# Mutating a nanobody against a LIM zinc-binding protein

The nanobody covered a mixed surface of loops, short helices and a strand on its target, a LIM zinc-binding domain-containing protein from Tylenchoidea. This surface offered acidic side chains, an exposed stretch of backbone and several nonpolar residues.

Target sequence: MNFGCAGDPDIKNCAFCGEKVQIADKLMVDREIIHKGCFNCCYCGAKLQAGNAAMEQSFFNRYGPRWYCAGSLGNCALVPVAQKDAKLKERGLNVKKTGKAKK

Starting nanobody: QWQLVESGGGLVQAGGSLRLSCTASGFTFSDLYMGWYRQTAGNEREWVALIKSDGSTNYADSVKGRFTISRDNAKNTVYLQMNSLKPEDTAVYYCTAIEWPGKYRFDIYWGQGTPVTVSS

Predicted complex (target, then binder):
């Protein structure tokens, strides 16, 4: 009656880090599931809010979602691509997370 | 096919003024954010100014009070008025168009650049 759904409650892998997302840590942004703790600007590190974040389309296909400050938080989203890429490499975020779940 | 065409660059003495223009085609211009970037010799491109579709503006600290970005949607054109120019403003200036295909997603398109030289 129960177990399968409760013991495996539609757990999805974080679109940012690739690790499983528990219901308590789940955040949905632009139809992507991520950890609440993974929703930080990939350039300056600031904690993001859904209304003040943006994702550059060119990075989505290469790395998956990579979020940046926009709106009132600042314009890190609009930093030139090469500088954003260098920051991603520095932080180990310049690779696509395939969503391998830890067992 | 889209196109961004910058104009208005050139040589100017320090303390002088210059107005850059950029005409965009192949976009719904009134929906675009428009921006200016610059690149000095041997350095990475840097952001200079942004004008959003609603007309609100933002500037890099190094140009605040001297540069003004504006747009004319009827002409599909963005302008950068550069006043009180300094030799440090010498760069190739790039027009950018920022398109928002979704609420959170954007694409950036780049012009070919227009050189500005500020002599001392």

Residues are numbered sequentially along each chain, not by an antibody scheme. All structures and effects on binding were computed rather than measured.

The nanobody's CDR3 loop lay along target residues Ala54 to Gln57 and reached the acidic Asp30 and Glu32. Its framework and CDR2 met the target around Leu78, Pro80 and Gln83. Each mutant was made from, and compared with, the baseline: the best design so far, initially the starting nanobody.

## W100I

Trp100 in CDR3 rested against target Ala54. With isoleucine in its place, the mutant ranked worse, and no reliable binding mode was predicted. A broad indole ring may cover the small alanine and its surroundings better than a compact, branched side chain can.

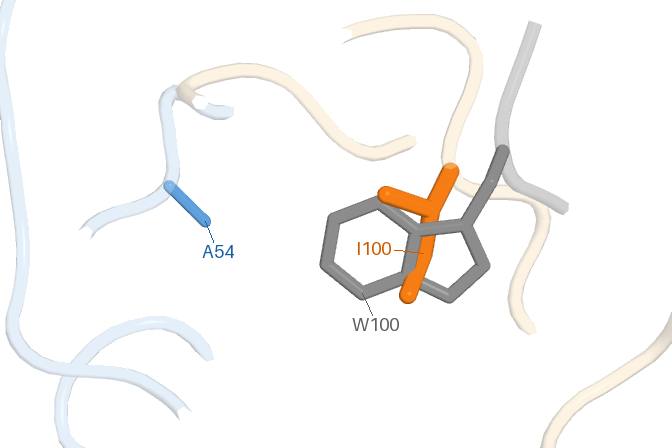
W100I overlaid on the baseline pose beside target Ala54, with the old side chain gray, the new one orange and the target blue. The close-ups each come from a single predicted structure, whose polar contacts are dashed; some don't hold up in repeat predictions, and the text doesn't count them.

## D107K

This mutation reversed the charge of CDR3 residue Asp107, which lay against target Gln57. By the model, the mutant was less likely to bind. Its placement was uncertain, so the contacts could not show whether lysine's charge or its length was responsible.

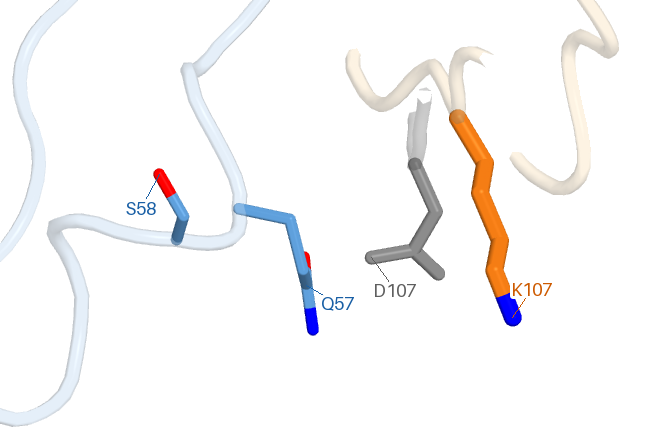
D107K with target Gln57 and Ser58.

## Y104D+R105Y+F106V

Three neighboring CDR3 residues changed together. Tyr104 touched target Val29, Asp30, Ala50 and Trp67. Arg105 formed salt bridges to target Asp30 and Glu32, while Phe106 nestled against target Ala54, Met55, Glu56 and Ala77. The backbone of this segment also hydrogen-bonded to that of target Met55 and Gln57.

The mutant ranked worse and gave no convincing complex. Losing the original rings and the positive charge could all have contributed.

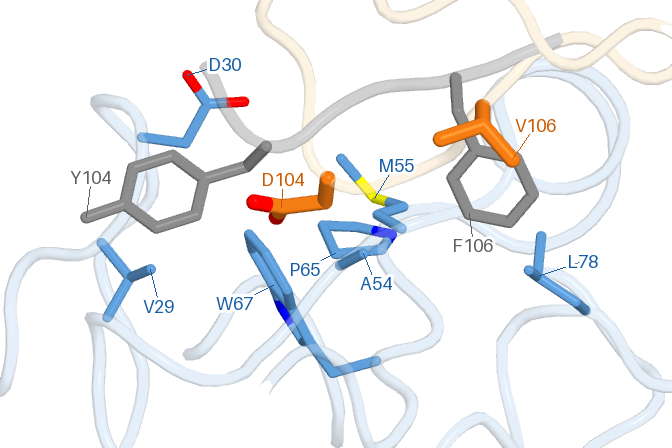
Y104D and F106V overlaid on the baseline pose, with target residues including Val29, Asp30, Ala54 and Met55.

## R105K

Besides pairing with the target's acids, the nanobody's Arg105 leaned on target Met55 and Phe60. Substituting lysine preserved the charge, yet the mutant ranked worse and could not be placed with confidence. Charge alone was apparently insufficient: arginine's flat guanidinium group reaches farther and offers more hydrogen bonds than lysine's amine.

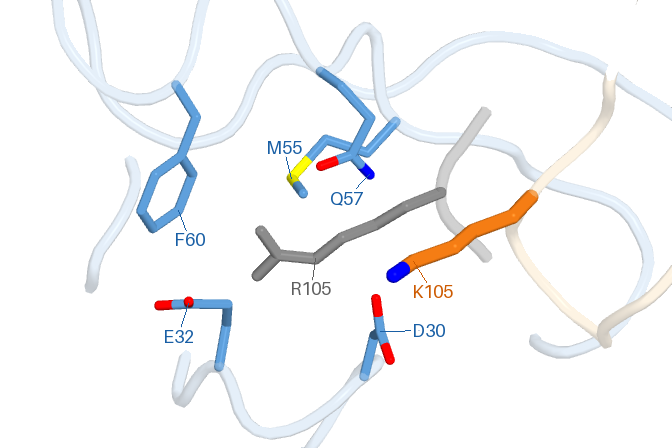
R105K among target Asp30, Glu32, Met55, Gln57 and Phe60.

## Y104E

Here the nanobody's Tyr104 alone was replaced, putting glutamate where a ring had met target Val29, Asp30, Ala50 and Trp67. The model judged binding less likely and settled on no clear arrangement. Glutamate probably gave up nonpolar packing while bringing a negative charge close to target Asp30.

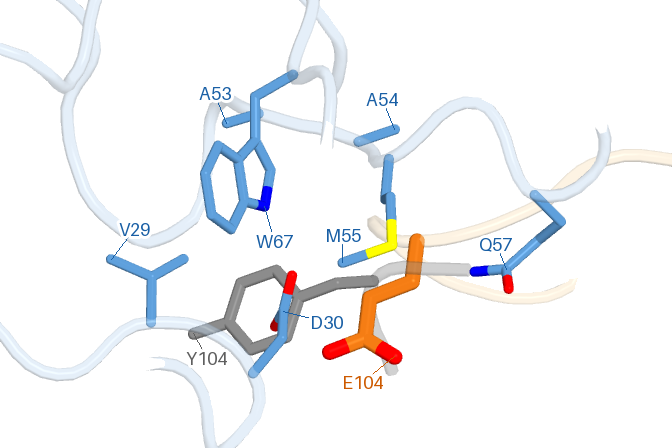
Y104E with nearby target residues, including Val29, Asp30 and Trp67.

## P101I

Pro101 in CDR3 only grazed target Gln57. The isoleucine mutant ranked better and became the baseline. Ile101 packed against Gln57, while the nanobody's Asp107 largely lost its contact with that residue. The larger side chain may have covered the glutamine more effectively, or removing proline's backbone constraint may have let the loop settle.

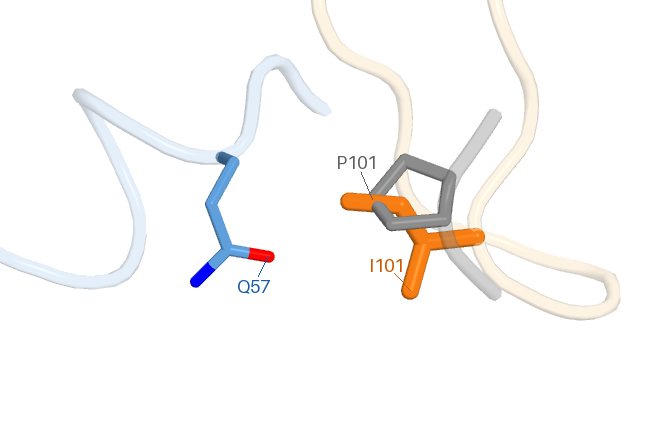
P101I beside target Gln57.

## Y104R+R105T+F106Y

In the new baseline, the nanobody's Tyr104 kept its partners, Arg105 engaged target Asp30 and Phe60, and Phe106 additionally reached target Leu78. Changing them to arginine, threonine and tyrosine made binding far less likely, by the model. No dependable pose emerged. An arginine one position earlier evidently did not make up for what was lost, though the three effects could not be separated.

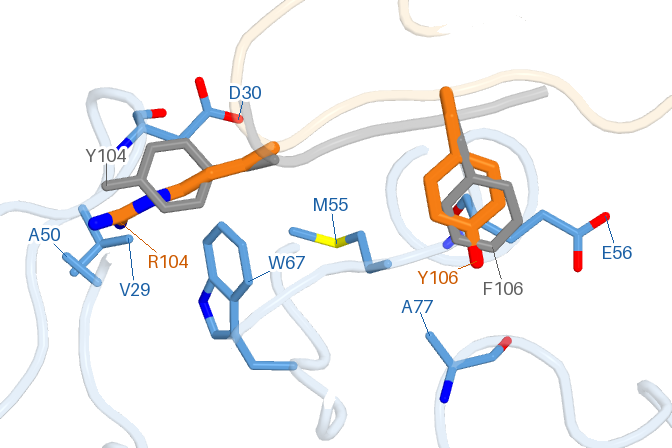
Y104R and F106Y overlaid on the baseline pose, with target residues including Val29, Asp30, Met55 and Ala77.

## F106W

The nanobody's Phe106 sat between target residues Ala54 to Glu56 and the helical Ala77 and Leu78. Enlarging it to tryptophan gave a mutant that ranked far worse, with no well-defined complex. The site may fit a phenyl ring closely, so extra bulk could disturb the adjacent backbone hydrogen bonds.

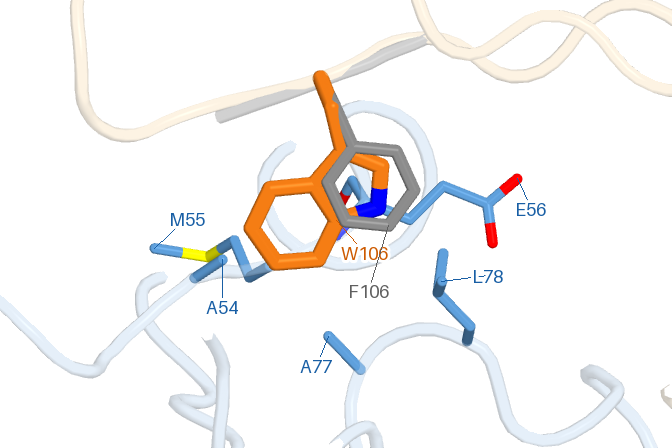
F106W overlaid on the baseline pose among target Ala54, Met55, Glu56, Ala77 and Leu78.

## I101V+F106Y+I108L

These CDR3 mutations shortened Ile101 beside target Gln57, added a hydroxyl to Phe106 near target Ala77, and shifted the branch of Ile108, which touched target Glu56. Together they ranked far worse, leaving the binding geometry unresolved. A poorly accommodated hydroxyl would fit a snug site around position 106, but F106Y was not tested alone.

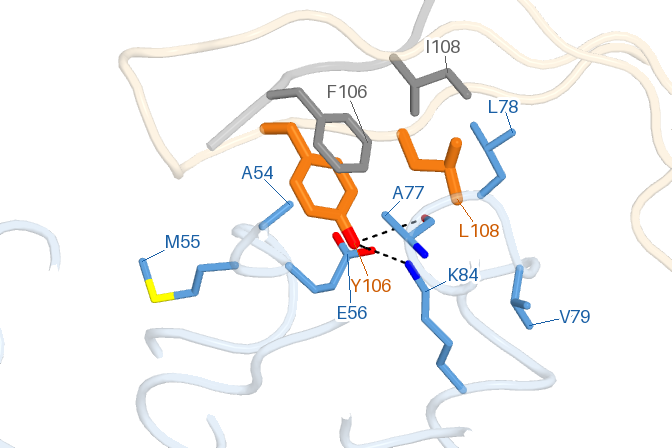
F106Y and I108L with target residues including Glu56, Ala77 and Leu78.

## R105T

Threonine replaced only the nanobody's Arg105, the partner of target Asp30 and Phe60. This mutant was far less likely to bind, by the model, and lacked a trustworthy pose. Short and uncharged, threonine could not form the salt bridge and probably could not reach the phenylalanine.

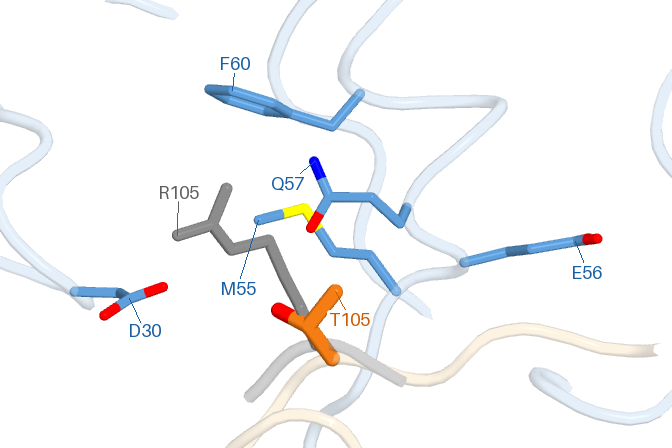
R105T with target Asp30, Met55, Glu56, Gln57 and Phe60.

## T28I+I101P+D107K

Thr28 in CDR1 had no consistent target contact, whereas in CDR3, Ile101 pressed on target Gln57 and Asp107 brushed it. The triple mutant ranked far worse, and its contacts could not be assigned. It undid the favorable P101I and repeated the unfavorable D107K, which plausibly explained the decline. The effect of T28I remained unknown.

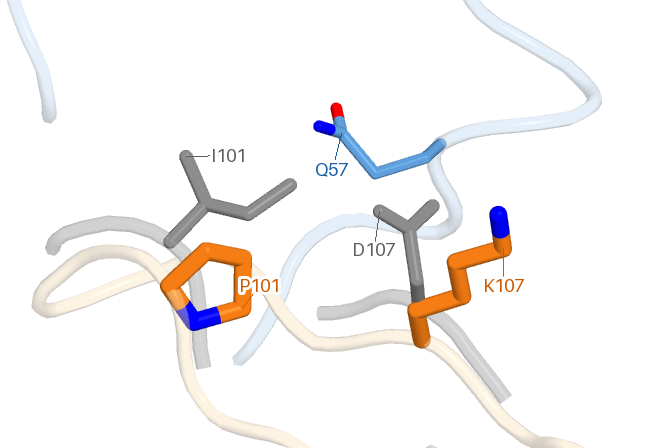
I101P and D107K around target Gln57.

## K103M

Lys103 in CDR3 made only glancing contact with target Ala53. Exchanging it for uncharged methionine left the ranking essentially unchanged, and the baseline kept lysine. Methionine touched Ala53 just as lightly, suggesting that this side chain contributed little to the interface.

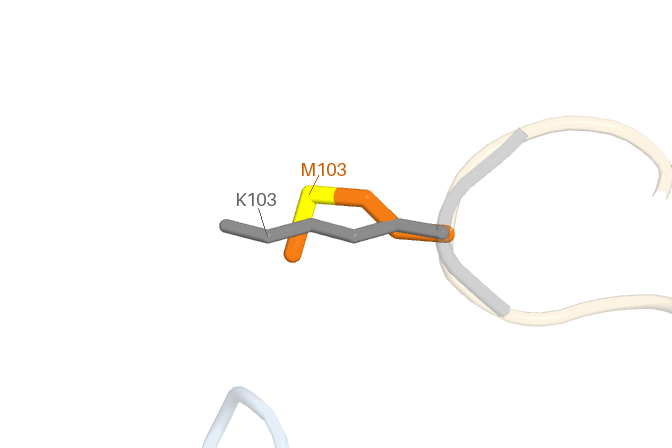
K103M, with no target residue close enough to be drawn.

## G102T

Gly102 in CDR3 had no side chain and no lasting contact with the target. With threonine there, binding became more likely, by the model, and the mutation was carried forward.

Thr102 packed against target Asp30 and hydrogen-bonded to it, a likely source of the gain, since a hydroxyl suits a carboxylate. Elsewhere, the nanobody's Tyr104 gained contact with target Ala53, and its Trp47 settled on target Leu78 as its Ile98 and Phe106 drew away from that leucine.

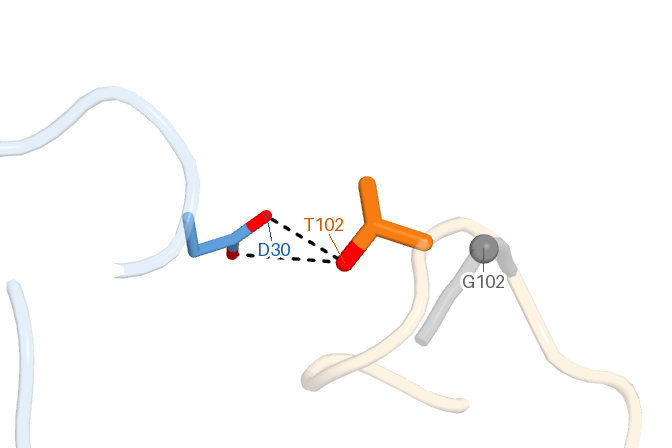
G102T beside target Asp30.

## F106D

The nanobody's Phe106 still lay against target Ala54, Met55, Glu56 and Ala77. Aspartate at this position ranked far worse and yielded no credible complex. A small acid would probably leave the nonpolar surface uncovered and might also repel target Glu56.

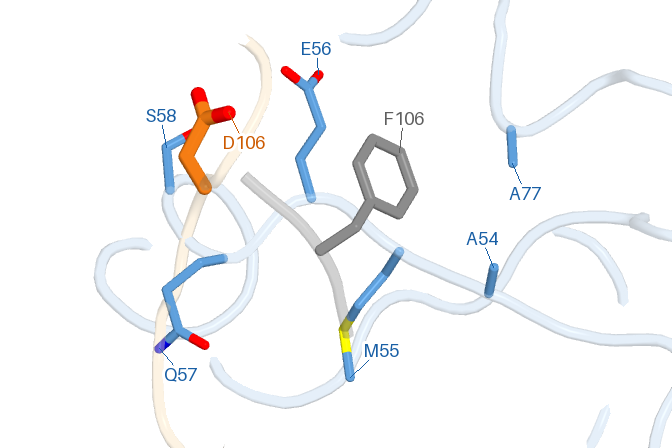
F106D overlaid on the baseline pose, with target Ala54 to Ser58 and Ala77.

## I98L+Y104W+R105F

In CDR3, Ile98 skimmed target Leu78, and Tyr104 touched target Val29, Asp30 and Ala53. Arg105 paired with target Asp30, hydrogen-bonded to Gln57 and lay against Met55 and Phe60. The model rated the triple mutant far less likely to bind and could not position it reliably. Phenylalanine cannot supply arginine's polar interactions, although the other two mutations may have shared the blame.

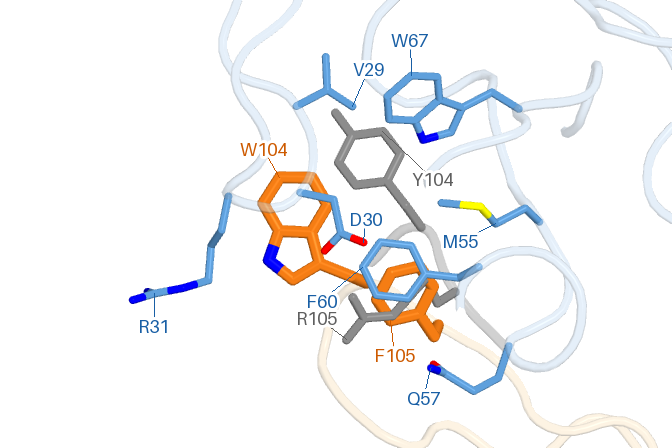
Y104W and R105F overlaid on the baseline pose, with target residues including Val29, Asp30, Gln57 and Phe60.

## L32I+L50V+N58L

Leu32 in CDR1 had no regular target partner. In CDR2, Leu50 rested on target Leu78, and Asn58 just reached target Asn75. This mutant ranked far better, and all three mutations entered the baseline.

Ile32 still lacked a steady contact, Val50 remained on Leu78, and Leu58 lightly touched both Asn75 and Leu78. These small differences did not explain so large a gain. A better nonpolar fit around target Leu78 was possible, but no single mutation could be credited.

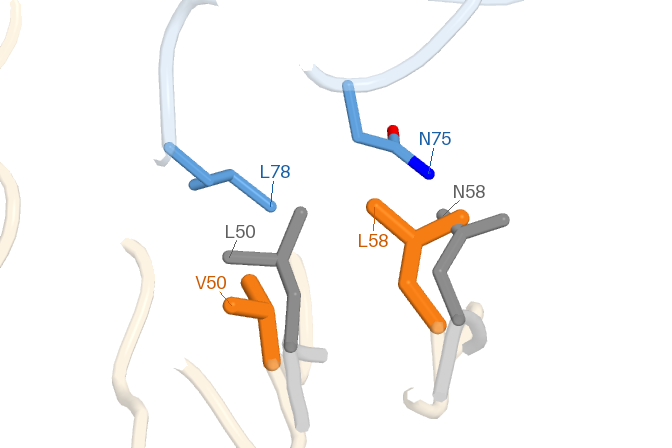
L50V and N58L near target Asn75 and Leu78.

## L58Y

The nanobody's Leu58, at the fringe of target Asn75 and Leu78, was changed to tyrosine. The mutant ranked worse, so leucine stayed. Tyr58 still grazed Asn75 but no longer reached Leu78, perhaps because its rigid ring fitted this edge less well.

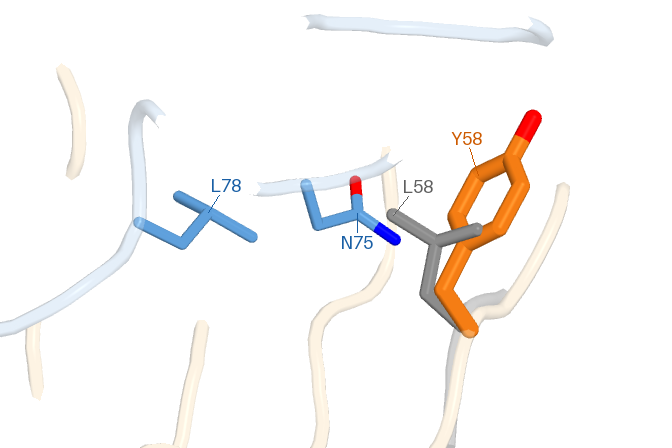
L58Y near target Asn75 and Leu78.

## L32I+L50V+N58L+P101I+G102T

The best design combined these five mutations and ranked far better than the start, with a confidently predicted interface.

Final nanobody: QWQLVESGGGLVQAGGSLRLSCTASGFTFSDIYMGWYRQTAGNEREWVAVIKSDGSTLYADSVKGRFTISRDNAKNTVYLQMNSLKPEDTAVYYCTAIEWITKYRFDIYWGQGTPVTVSS

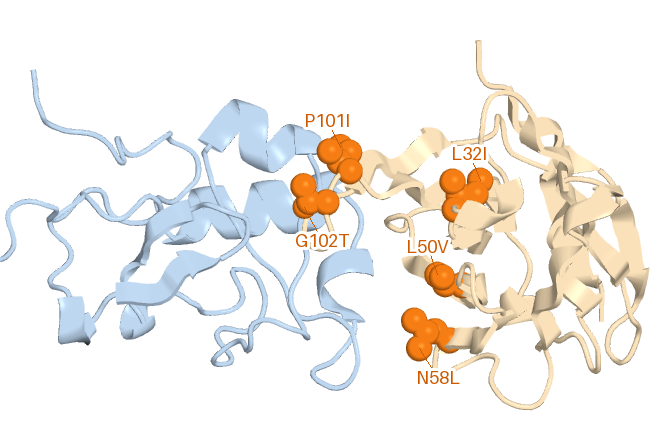
The final complex, with the target pale blue, the nanobody pale orange and the side chains that differ from the start as orange spheres.

## What the target wanted from a binder

The predictions favored a CDR3 that paired its backbone with target Met55 and Gln57 and presented three particular side chains: Tyr104 against target Val29, Asp30, Ala50 and Ala53, Arg105 in a salt bridge with target Asp30, and Phe106 between target Ala54 and Ala77. Around this core, they preferred tryptophan at 100 over target Ala54, isoleucine at 101 against target Gln57, and threonine at 102 as a hydrogen-bonding partner for target Asp30. Position 103 accepted either lysine or methionine.

A second patch centered on target Leu78. In the best design, the nanobody's Trp47 and Val50 gave it nonpolar cover, Leu58 lay at the rim, and Tyr37 hydrogen-bonded to its backbone. Framework residues Glu44 and Arg45 added hydrogen bonds to target Gln83.

The predictions disfavored acids at nanobody positions 104 and 106, lysine or threonine at 105, lysine at 107, and bulkier aromatic replacements at 58 and 106. Even R105K and F106W lowered the predicted likelihood of binding, so the core appeared to need the shape of each side chain as well as its chemical class.